User: The target is peptidyl-tRNA hydrolase.

Target sequence: MEDLQFKQALVVRLDLKMGRGKIAVQCSHAAVAAAEEARTGHYPWWKGWINEGQRKVALKVPTFGELAKLEKAARALRLPVYLVRDMGLTQVPPGSPTCLGIGPAPAASLDSLTGDLSLL

Starting minibinder: ASIEDLEDFLDIVLDDFDMVFEILNSDDGDDGGGDDDDDGDDDFDDDDLAELLAFFLETFLRMMAES

Predicted structure:
């Protein structure tokens, strides 16, 4: 279990003060959208992750700046990524980044980016 | 996309709903006694759910069209 080959990270920014329902929706969007990036760009990772039970890890960062830095680093490594933007929901300005999905990808690749982040 | 891949996508959606349920029903110590702010604001509504489901449907339909 702890030695699964693939996982997906979902990273939420805390500075918007999103409630639990909004967090759930943003994480759900990020998970499906990032998985779709993996299906089209890293199909063996997508299949491997599904076959292992779709391990997800929910994480948090304090600010947008940290979220943006993480997105840039993940894209530089050519990992599957998706940055969710809130398009007119009541608690955030339209188009604000809210949650970053990374992977599914090899767990070691994700650990290099997210290994020091706090669990949500 | 193959039939198997479409089925796998549906499995992702189902697992995703399990995650949503866990977050919404988080056991992080909130019992709601009194006016405690158990997340601050409840910013989840029917529009959030509808938008999410529309995204899932759109993605599924796009996968079907790839064949």
């Amino acid at each position: 279990m702890e030695d699964l080959q693939f996982k997906q990270a979902l990273v939420v920014r805390l500075d918007l003060k999103m409630g639990r329902g909004k967090i759930a929706v943003q994480c759900s969007h990020a998970a499906v959208a990032a998985a779709e990036e993996a299906r089209t760009g890293h199909y063996p990772w997508w299949k491997g992750w599904i076959n292992e039970g779709q391990r997800k890890v929910a994480l948090k960062v304090p600010t947008f700046g940290e979220l943006a830095k993480l997105e840039k680093a993940a894209r530089a490594l050519r990992l599957p990524v998706y940055l969710v933007r809130d398009m007119g929901l009541t608690q955030v300005p339209p188009g604000s980044p809210t949650c970053l999905g990374i992977g599914p990808a090899p767990a070691a690749s994700l650990d290099s980016l997210t290994g020091d982040l706090s669990l949500l | 996309a193959s039939i198997e891949d479409l089925e796998d996508f549906l499995d992702i959606v189902l697992d995703d709903f399990d995650m949503v349920f866990e977050i919404l029903n988080s056991d992080d110590g909130d019992d709601g006694g009194g006016d405690d702010d158990d997340d601050g604001d409840d910013d989840f509504d029917d529009d959030d759910l509808a938008e999410l489901l529309a995204f899932f449907l759109e993605t599924f339909l796009r996968m079907m069209a790839e064949s």

All structures and changes in binding discussed here are predicted, not measured.

The first step is N25E/D39E. Binder N25 has no stable contact, and D39 grazes target K17, M18 and G19. Would the variant bind any differently from the starting design?

Advisor: No, essentially no differently in the prediction. Neither glutamate settles against the target, which probably explains the indifference. The starting design remains the current lead.

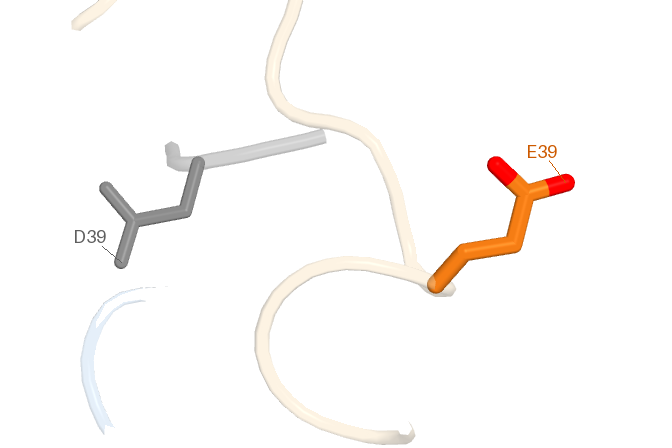
D39E is shown with the old binder overlaid on the new pose, old side chain gray and new orange, with no target residue (blue in other close-ups) near enough to draw. Here and below, any dashes link polar atoms that lie close in one sampled model; the text follows the consensus of the predictions, so the two can differ.

User: In S26N/E66R, binder S26 has a backbone hydrogen bond to target R20, while E66 pairs with target R39 but sits near the like-charged E36. Does the variant bind less or more avidly than the current lead?

Advisor: About equally avidly, as modelled, so the lead stands. R66 forms salt bridges with target E36 and E37 and a hydrogen bond to T40. Losses may offset that better charge match: N26 gives up the bond to R20, and binder D5 its salt bridge with target K47.

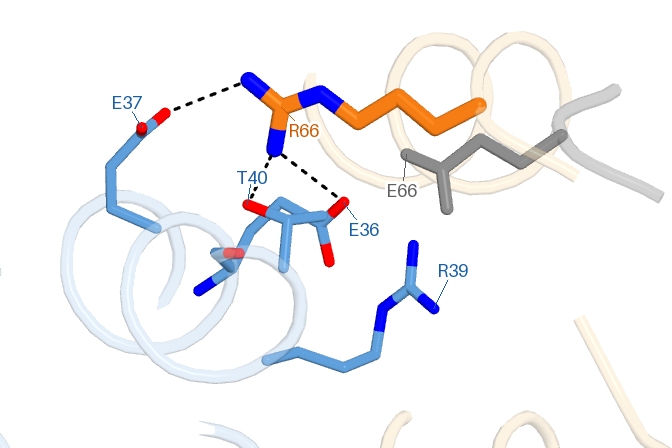
E66R is shown with target E36, E37, R39 and T40, the old binder overlaid on the new pose.

User: In D15N/F55L, binder D15 rests on target Q54 and pairs with K56, and F55 in helix 2 covers target H29, V32 and A33. I only have budget for variants that improve binding. Does this qualify?

Advisor: It qualifies; predicted binding goes up, and it becomes the current lead. N15 keeps Q54 and hydrogen-bonds to K56, while L55 keeps H29 and V32. Binder R62 gains a salt bridge with target E36. The smaller leucine may let helix 2 sit better, but neither substitution can be credited alone.

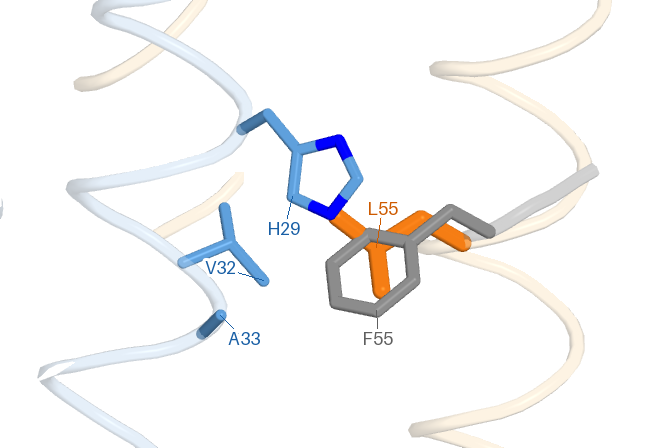
F55L is shown beside target H29, V32 and A33.

User: Next is D8G/D11E/I12K/L55R. Binder D8 and I12 lie against target W46 and I50, with D8 also pairing with K47 and I12 reaching W49. D11 brushes target Q54, and L55 meets H29 and V32. Is affinity left intact?

Advisor: No, predicted affinity drops sharply, and the lead is unchanged. No reliable pose emerges, so the new contacts are unknown. Putting charges into hydrophobic contacts at 12 and 55 is probably costly, and glycine may loosen helix 1.

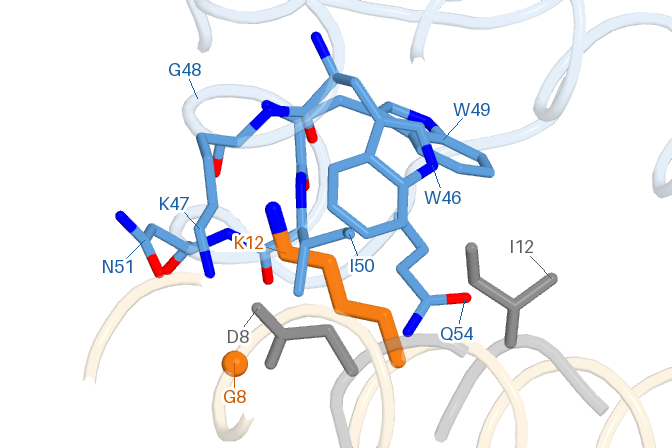
I12K and D8G are laid onto the earlier design's pose, near target W46, K47, W49 and I50.

User: In L24M/D28E/D41Y/E66P, binder L24 touches target A24, D28 and E66 pair with target R20 and R39 respectively, and D41 has no stable partner. Claim: this binds better than the current lead. Agree or disagree?

Advisor: Disagree; it is predicted to bind worse and is dropped. M24 still meets A24, but E28, Y41 and P66 hold nothing, and binder R62 loses target E36. The missing salt bridges are a plausible cause, and proline may fray the end of helix 2.

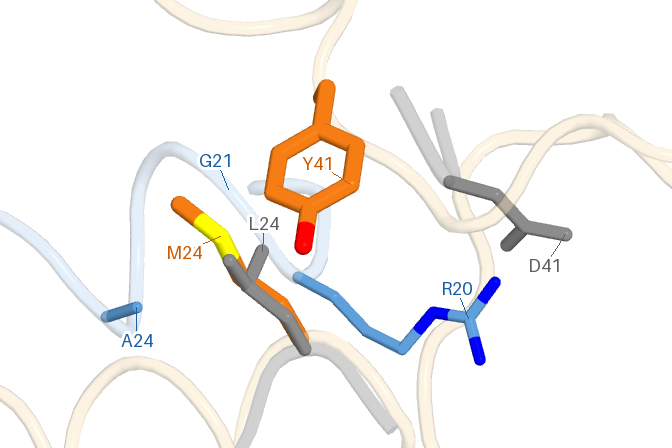
L24M and D41Y are shown with target R20, G21 and A24.

User: Consider A1D/D5N/D43V/L52M. Binder A1 skims target R39, and D5 engages Y43, W46 and K47. Binder D43 hydrogen-bonds to the target backbone at G19, G21 and K22, and L52 covers V25, S28 and H29. Would binding differ?

Advisor: Yes, it is expected to be weaker, so the lead stays. N5 disengages, V43 only brushes G21, and M52 keeps just S28. Valine's side chain cannot accept hydrogen bonds and asparagine lacks the charge to pair with K47, so both may contribute.

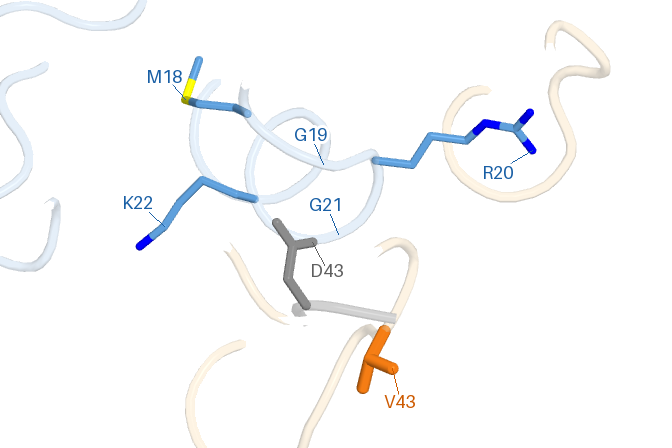
D43V is shown against the target stretch from M18 to K22.

User: In D8G/N15F/D27S/D48F, binder D8 holds target W46, K47 and I50, and N15 meets Q54 and K56. Binder D27 is free, while D48 touches target V25 and pairs with K22. Is binding less or more avid?

Advisor: Far less avid, by prediction, and nothing is kept. F48 lies on target K22, V25 and D86, but G8 and F15 make only glancing contacts, and binder D16 loses its hydrogen bond to target S28. A weakened grip along helix 1 seems a likely reason.

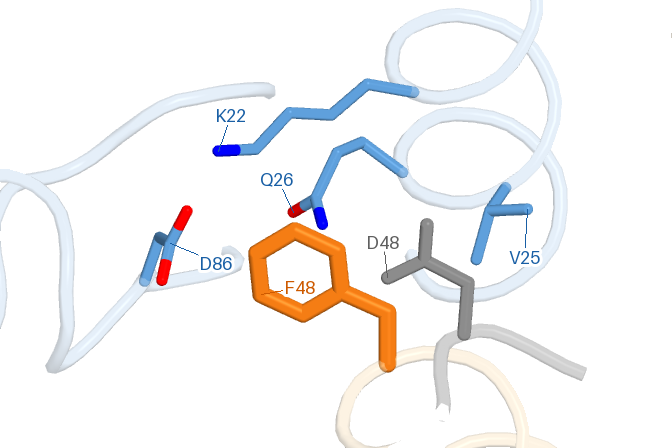
D48F is shown with target K22, V25, Q26 and D86.

User: Take I12S/D27Y/L55E/M63W. Binder I12 nestles among target W46, W49 and I50, D27 is free, L55 meets target H29 and V32, and M63 touches R39. Does this earn a place in an improvements-only budget?

Advisor: It doesn't; computed binding falls steeply. Y27 reaches target R20, I23 and L120, and E55 and W63 hydrogen-bond to target H29 and E36 respectively. But S12 loses both tryptophans, suggesting that added contacts elsewhere cannot replace that hydrophobic packing.

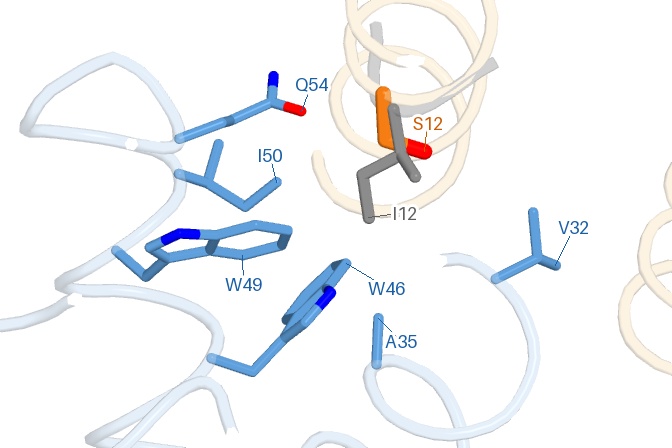
I12S is shown among target W46, W49, I50 and Q54.

User: In D5E/D16A, binder D5 hydrogen-bonds to target Y43, rests on W46 and pairs with K47. Binder D16 hydrogen-bonds to target S28 and touches V32. Does affinity stay intact?

Advisor: No, modelled affinity drops, and the lead holds. E5 still touches Y43 and W46 but loses the hydrogen bond and salt bridge, perhaps because it is too long. A16 bonds to S28 through its backbone and leaves V32. Either substitution could be responsible.

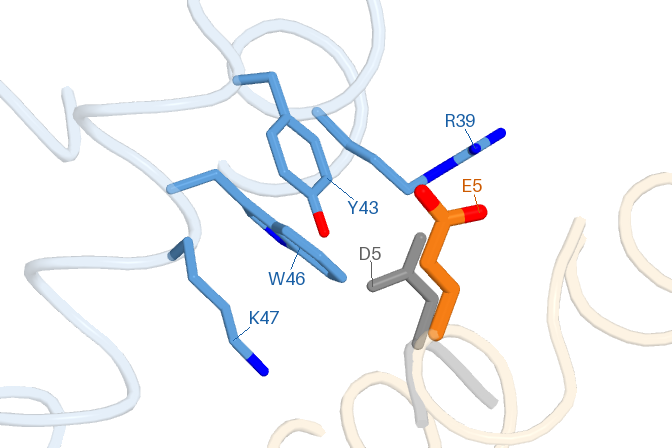
D5E is shown with target R39, Y43, W46 and K47.

User: In E4W/D5Y/G40F/D48M, binder E4 grazes target K47, and G40 grazes R20 and G21. Binder D5 holds target Y43, W46 and K47, and D48 holds K22 and V25. Claim: this beats the current lead. Agree or disagree?

Advisor: Disagree; it is predicted to bind far worse. None of the new aromatic rings finds a stable partner, though M48 lies along target G21, K22 and V25. Binder D8, F9 and I12 also lose contacts, so the start of helix 1 may be lifting away.

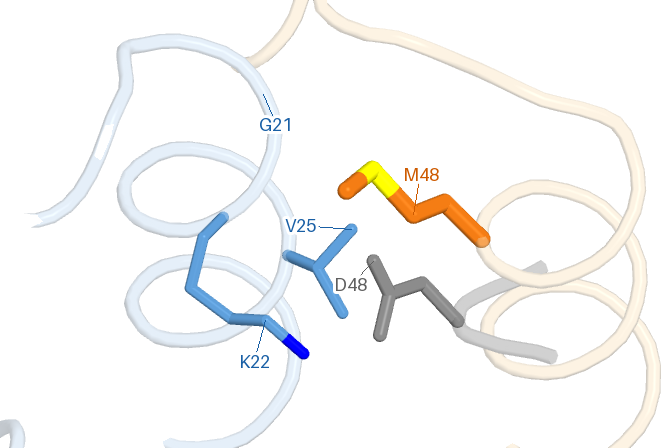
D48M is shown beside target G21, K22 and V25.

User: With A1D/D27Y/D28Y/D43Q, binder A1 skims target R39, D27 is free, D28 pairs with target R20, and D43 bonds to the target backbone around G21. Would this bind any differently?

Advisor: Yes, more weakly in the prediction, so it is set aside. Y27 rests on R20, but D1 and Y28 hold nothing and Q43 only brushes G21. Losing the loop's polar contacts may matter, as may binder D5 slipping off target Y43 and W46.

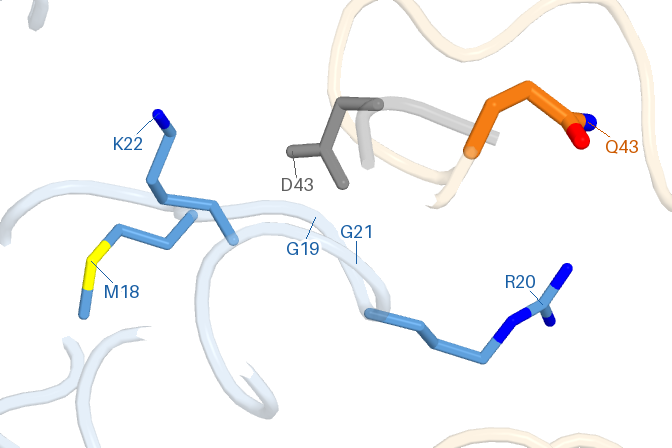
D43Q is shown alongside target residues M18 through K22.

User: In V20A/D27A/D41E/D48L, binder V20 touches target A24, D27 and D41 lack stable partners, and D48 pairs with target K22 and touches V25. Does it bind less or more avidly than the current lead?

Advisor: More avidly, as predicted, and all four substitutions enter the current lead. E41 hydrogen-bonds to the backbone of target R20 and G21, and L48 lies against target K22, V25 and Q26. A20 keeps A24, while A27 stays free. Glutamate's longer reach and leucine's nonpolar packing plausibly help, though neither is isolated. Binder D16 also gains a salt bridge with target K56.

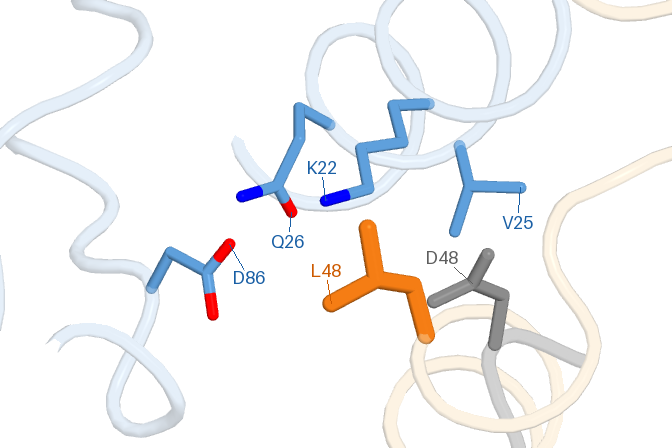
D48L is shown with target K22, V25, Q26 and D86.

User: Next is D5S/I12M/N15H/L48V. Binder D5 and I12 grip the target helix bearing W46, N15 meets target Q54 and K56, and L48 covers K22, V25 and Q26. Does it qualify as an improvement?

Advisor: It doesn't; predicted binding goes far down. H15 hydrogen-bonds to Q54, but S5 disengages, M12 makes only light contacts, and V48 trades K22 and Q26 for target L89. Position 12 may need isoleucine's shape as well as its hydrophobicity.

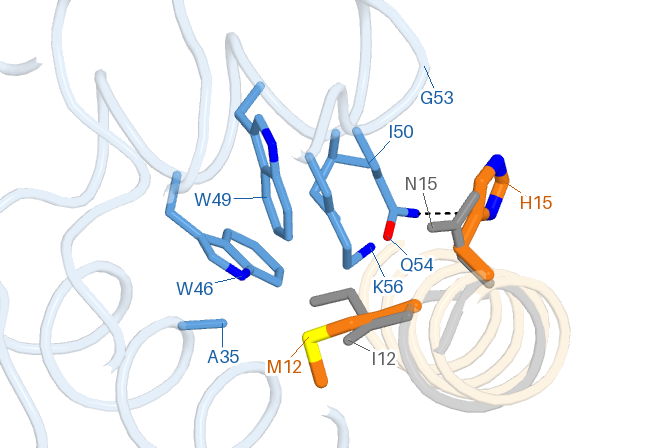
I12M and N15H are shown near target W46, W49, I50, Q54 and K56.

User: In E41L/L49I, binder E41 touches target G19 and bonds to the backbone of R20 and G21, while L49 only skims target V25. Is affinity preserved?

Advisor: No, computed affinity drops, and the lead is retained. I49 skims V25 as before, whereas L41 lets go of the target. That points toward position 41, where leucine cannot accept hydrogen bonds as a carboxylate does, although I49 could contribute.

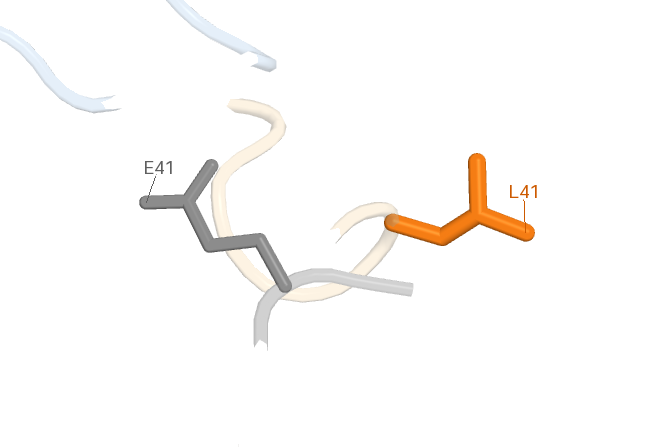
E41L is shown with the old binder overlaid on the new pose and no target residue near enough to draw.

User: In D11S/L55V/F56L/E66D, binder D11 brushes target Q54, L55 meets H29 and V32, F56 meets V32, and E66 pairs with R39 near E36. Claim: this is the better binder. Agree or disagree?

Advisor: Disagree; it is expected to bind much worse than the current lead. S11 hydrogen-bonds to Q54, L56 keeps V32 and D66 keeps R39, but V55 loses V32. Smaller side chains may leave helix 2 underpacked, though these contacts hardly explain so large a drop.

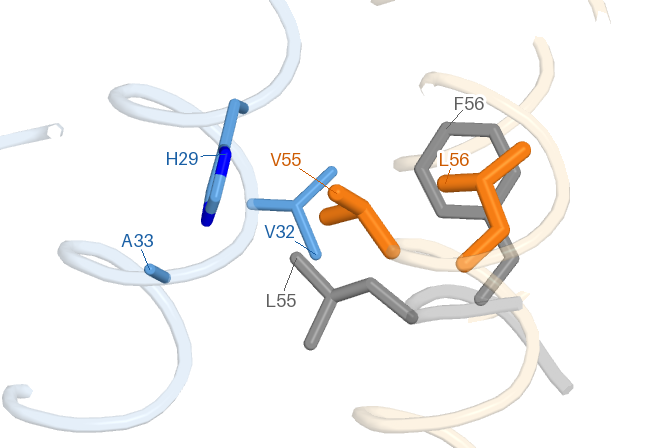
L55V and F56L are shown against target H29, V32 and A33.

User: With D28K/F44W/L48Y/L55M, binder D28 grazes target R20, and F44 covers A24 and V25. Binder L48 meets target K22, V25 and Q26, and L55 meets H29 and V32. Would binding change?

Advisor: Yes, it is predicted to be much weaker, so the lead stands. K28 is unengaged, W44 loses A24, Y48 swaps Q26 for target G21, and M55 keeps its partners. Larger rings may fit poorly and lysine may be repelled by R20, but the contact changes are modest for such a loss.

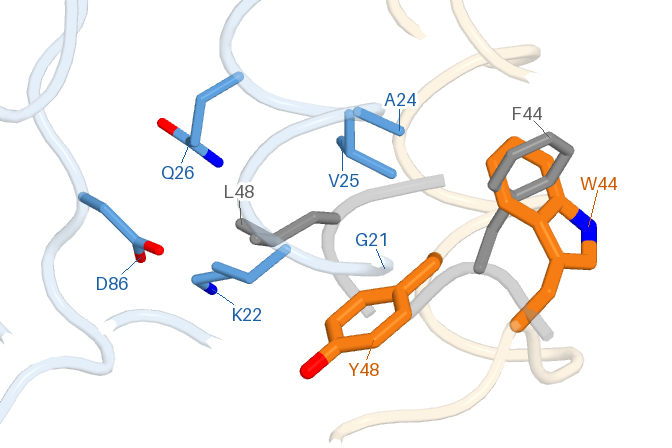
L48Y and F44W are shown with target G21, K22, A24, V25 and Q26.

User: In I12T/D43E/F44T/E66F, binder I12 sits among target W46, W49 and I50, and D43 now only brushes G21. Binder F44 covers target A24 and V25, and E66 pairs with R39. Is binding less or more avid?

Advisor: Far less avid, as modelled, and the variant is dropped. E43 gains a salt bridge with target K22, but T44 and F66 disengage, and T12 touches only target I50 and Q54. Threonine is probably too small and polar to replace either hydrophobic side chain.

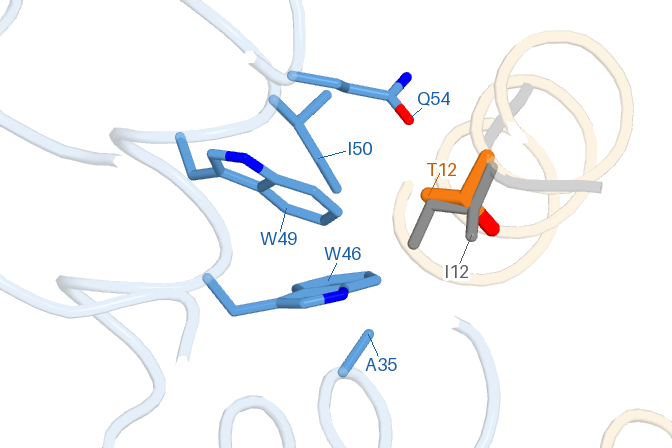
I12T is shown among target A35, W46, W49, I50 and Q54.

User: In D5E/L24I, binder D5 holds target Y43, W46 and K47, while L24 lightly touches target R20, G21 and A24. Does this merit my budget for improvements?

Advisor: It doesn't; predicted binding falls sharply. I24 rests on A24, and E5 pairs with target R39 instead of K47, losing the hydrogen bond to Y43. Binder D16, A20 and E41 also lose contacts. Aspartate again seems the better fit at 5, although D5E never appears alone.

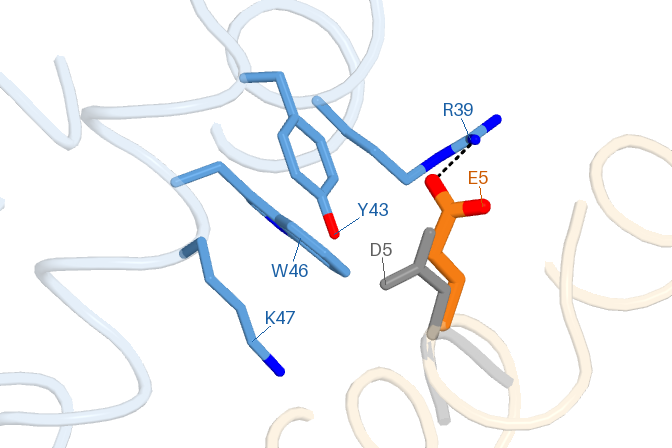
D5E is shown beside target R39, Y43, W46 and K47.

User: Which design is best overall?

Advisor: The current lead, carrying D15N/F55L and V20A/D27A/D41E/D48L, is predicted to bind far better than the start, with a confidently modelled interface.

Its sequence is: ASIEDLEDFLDIVLNDFDMAFEILNSADGDDGGGDDDDDGEDDFDDDLLAELLALFLETFLRMMAES

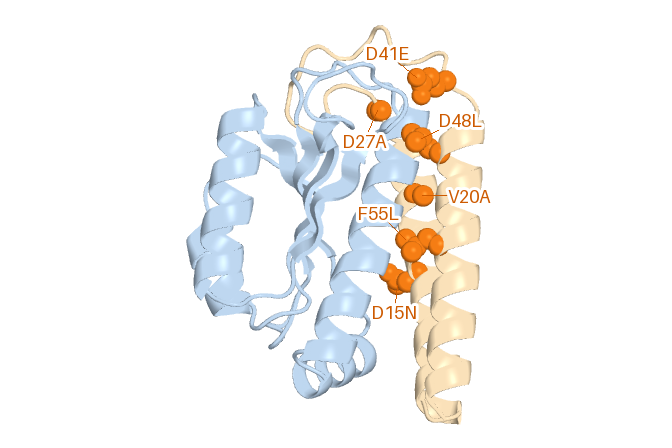
The whole final complex is shown with the target pale blue, the binder pale orange and side chains that differ from the start as orange spheres.

User: What does this target want from a binder?

Advisor: The predictions favor hydrophobic packing from both helices, bordered by well-placed polar groups. Because substitutions come in groups, each position's preference is an inference.

On helix 1, they favor isoleucine at 12 against target W46, W49 and I50, with aspartates at 5 and 8 near target K47 and D5 bonding to Y43. Binder N15 and D16 supply polar partners for target K56, while binder M19 and I23 pack around target C27.

In the loop, they favor a carboxylate that reaches the target backbone around G21, supplied by E41, and phenylalanine at 44 over target A24 and V25. On helix 2, leucines at 48, 52 and 55, together with F56, follow the target helix from K22 to V32. Binder R62 and E66 complement target E36 and R39.

The predictions argue against polar or charged residues at 12 and 55, glycine at 8, replacing D5, and removing the loop's backbone-binding acid. Hydrophobicity alone is no guarantee: phenylalanine, methionine, valine and tyrosine at 48 all occur in variants with much weaker predicted binding.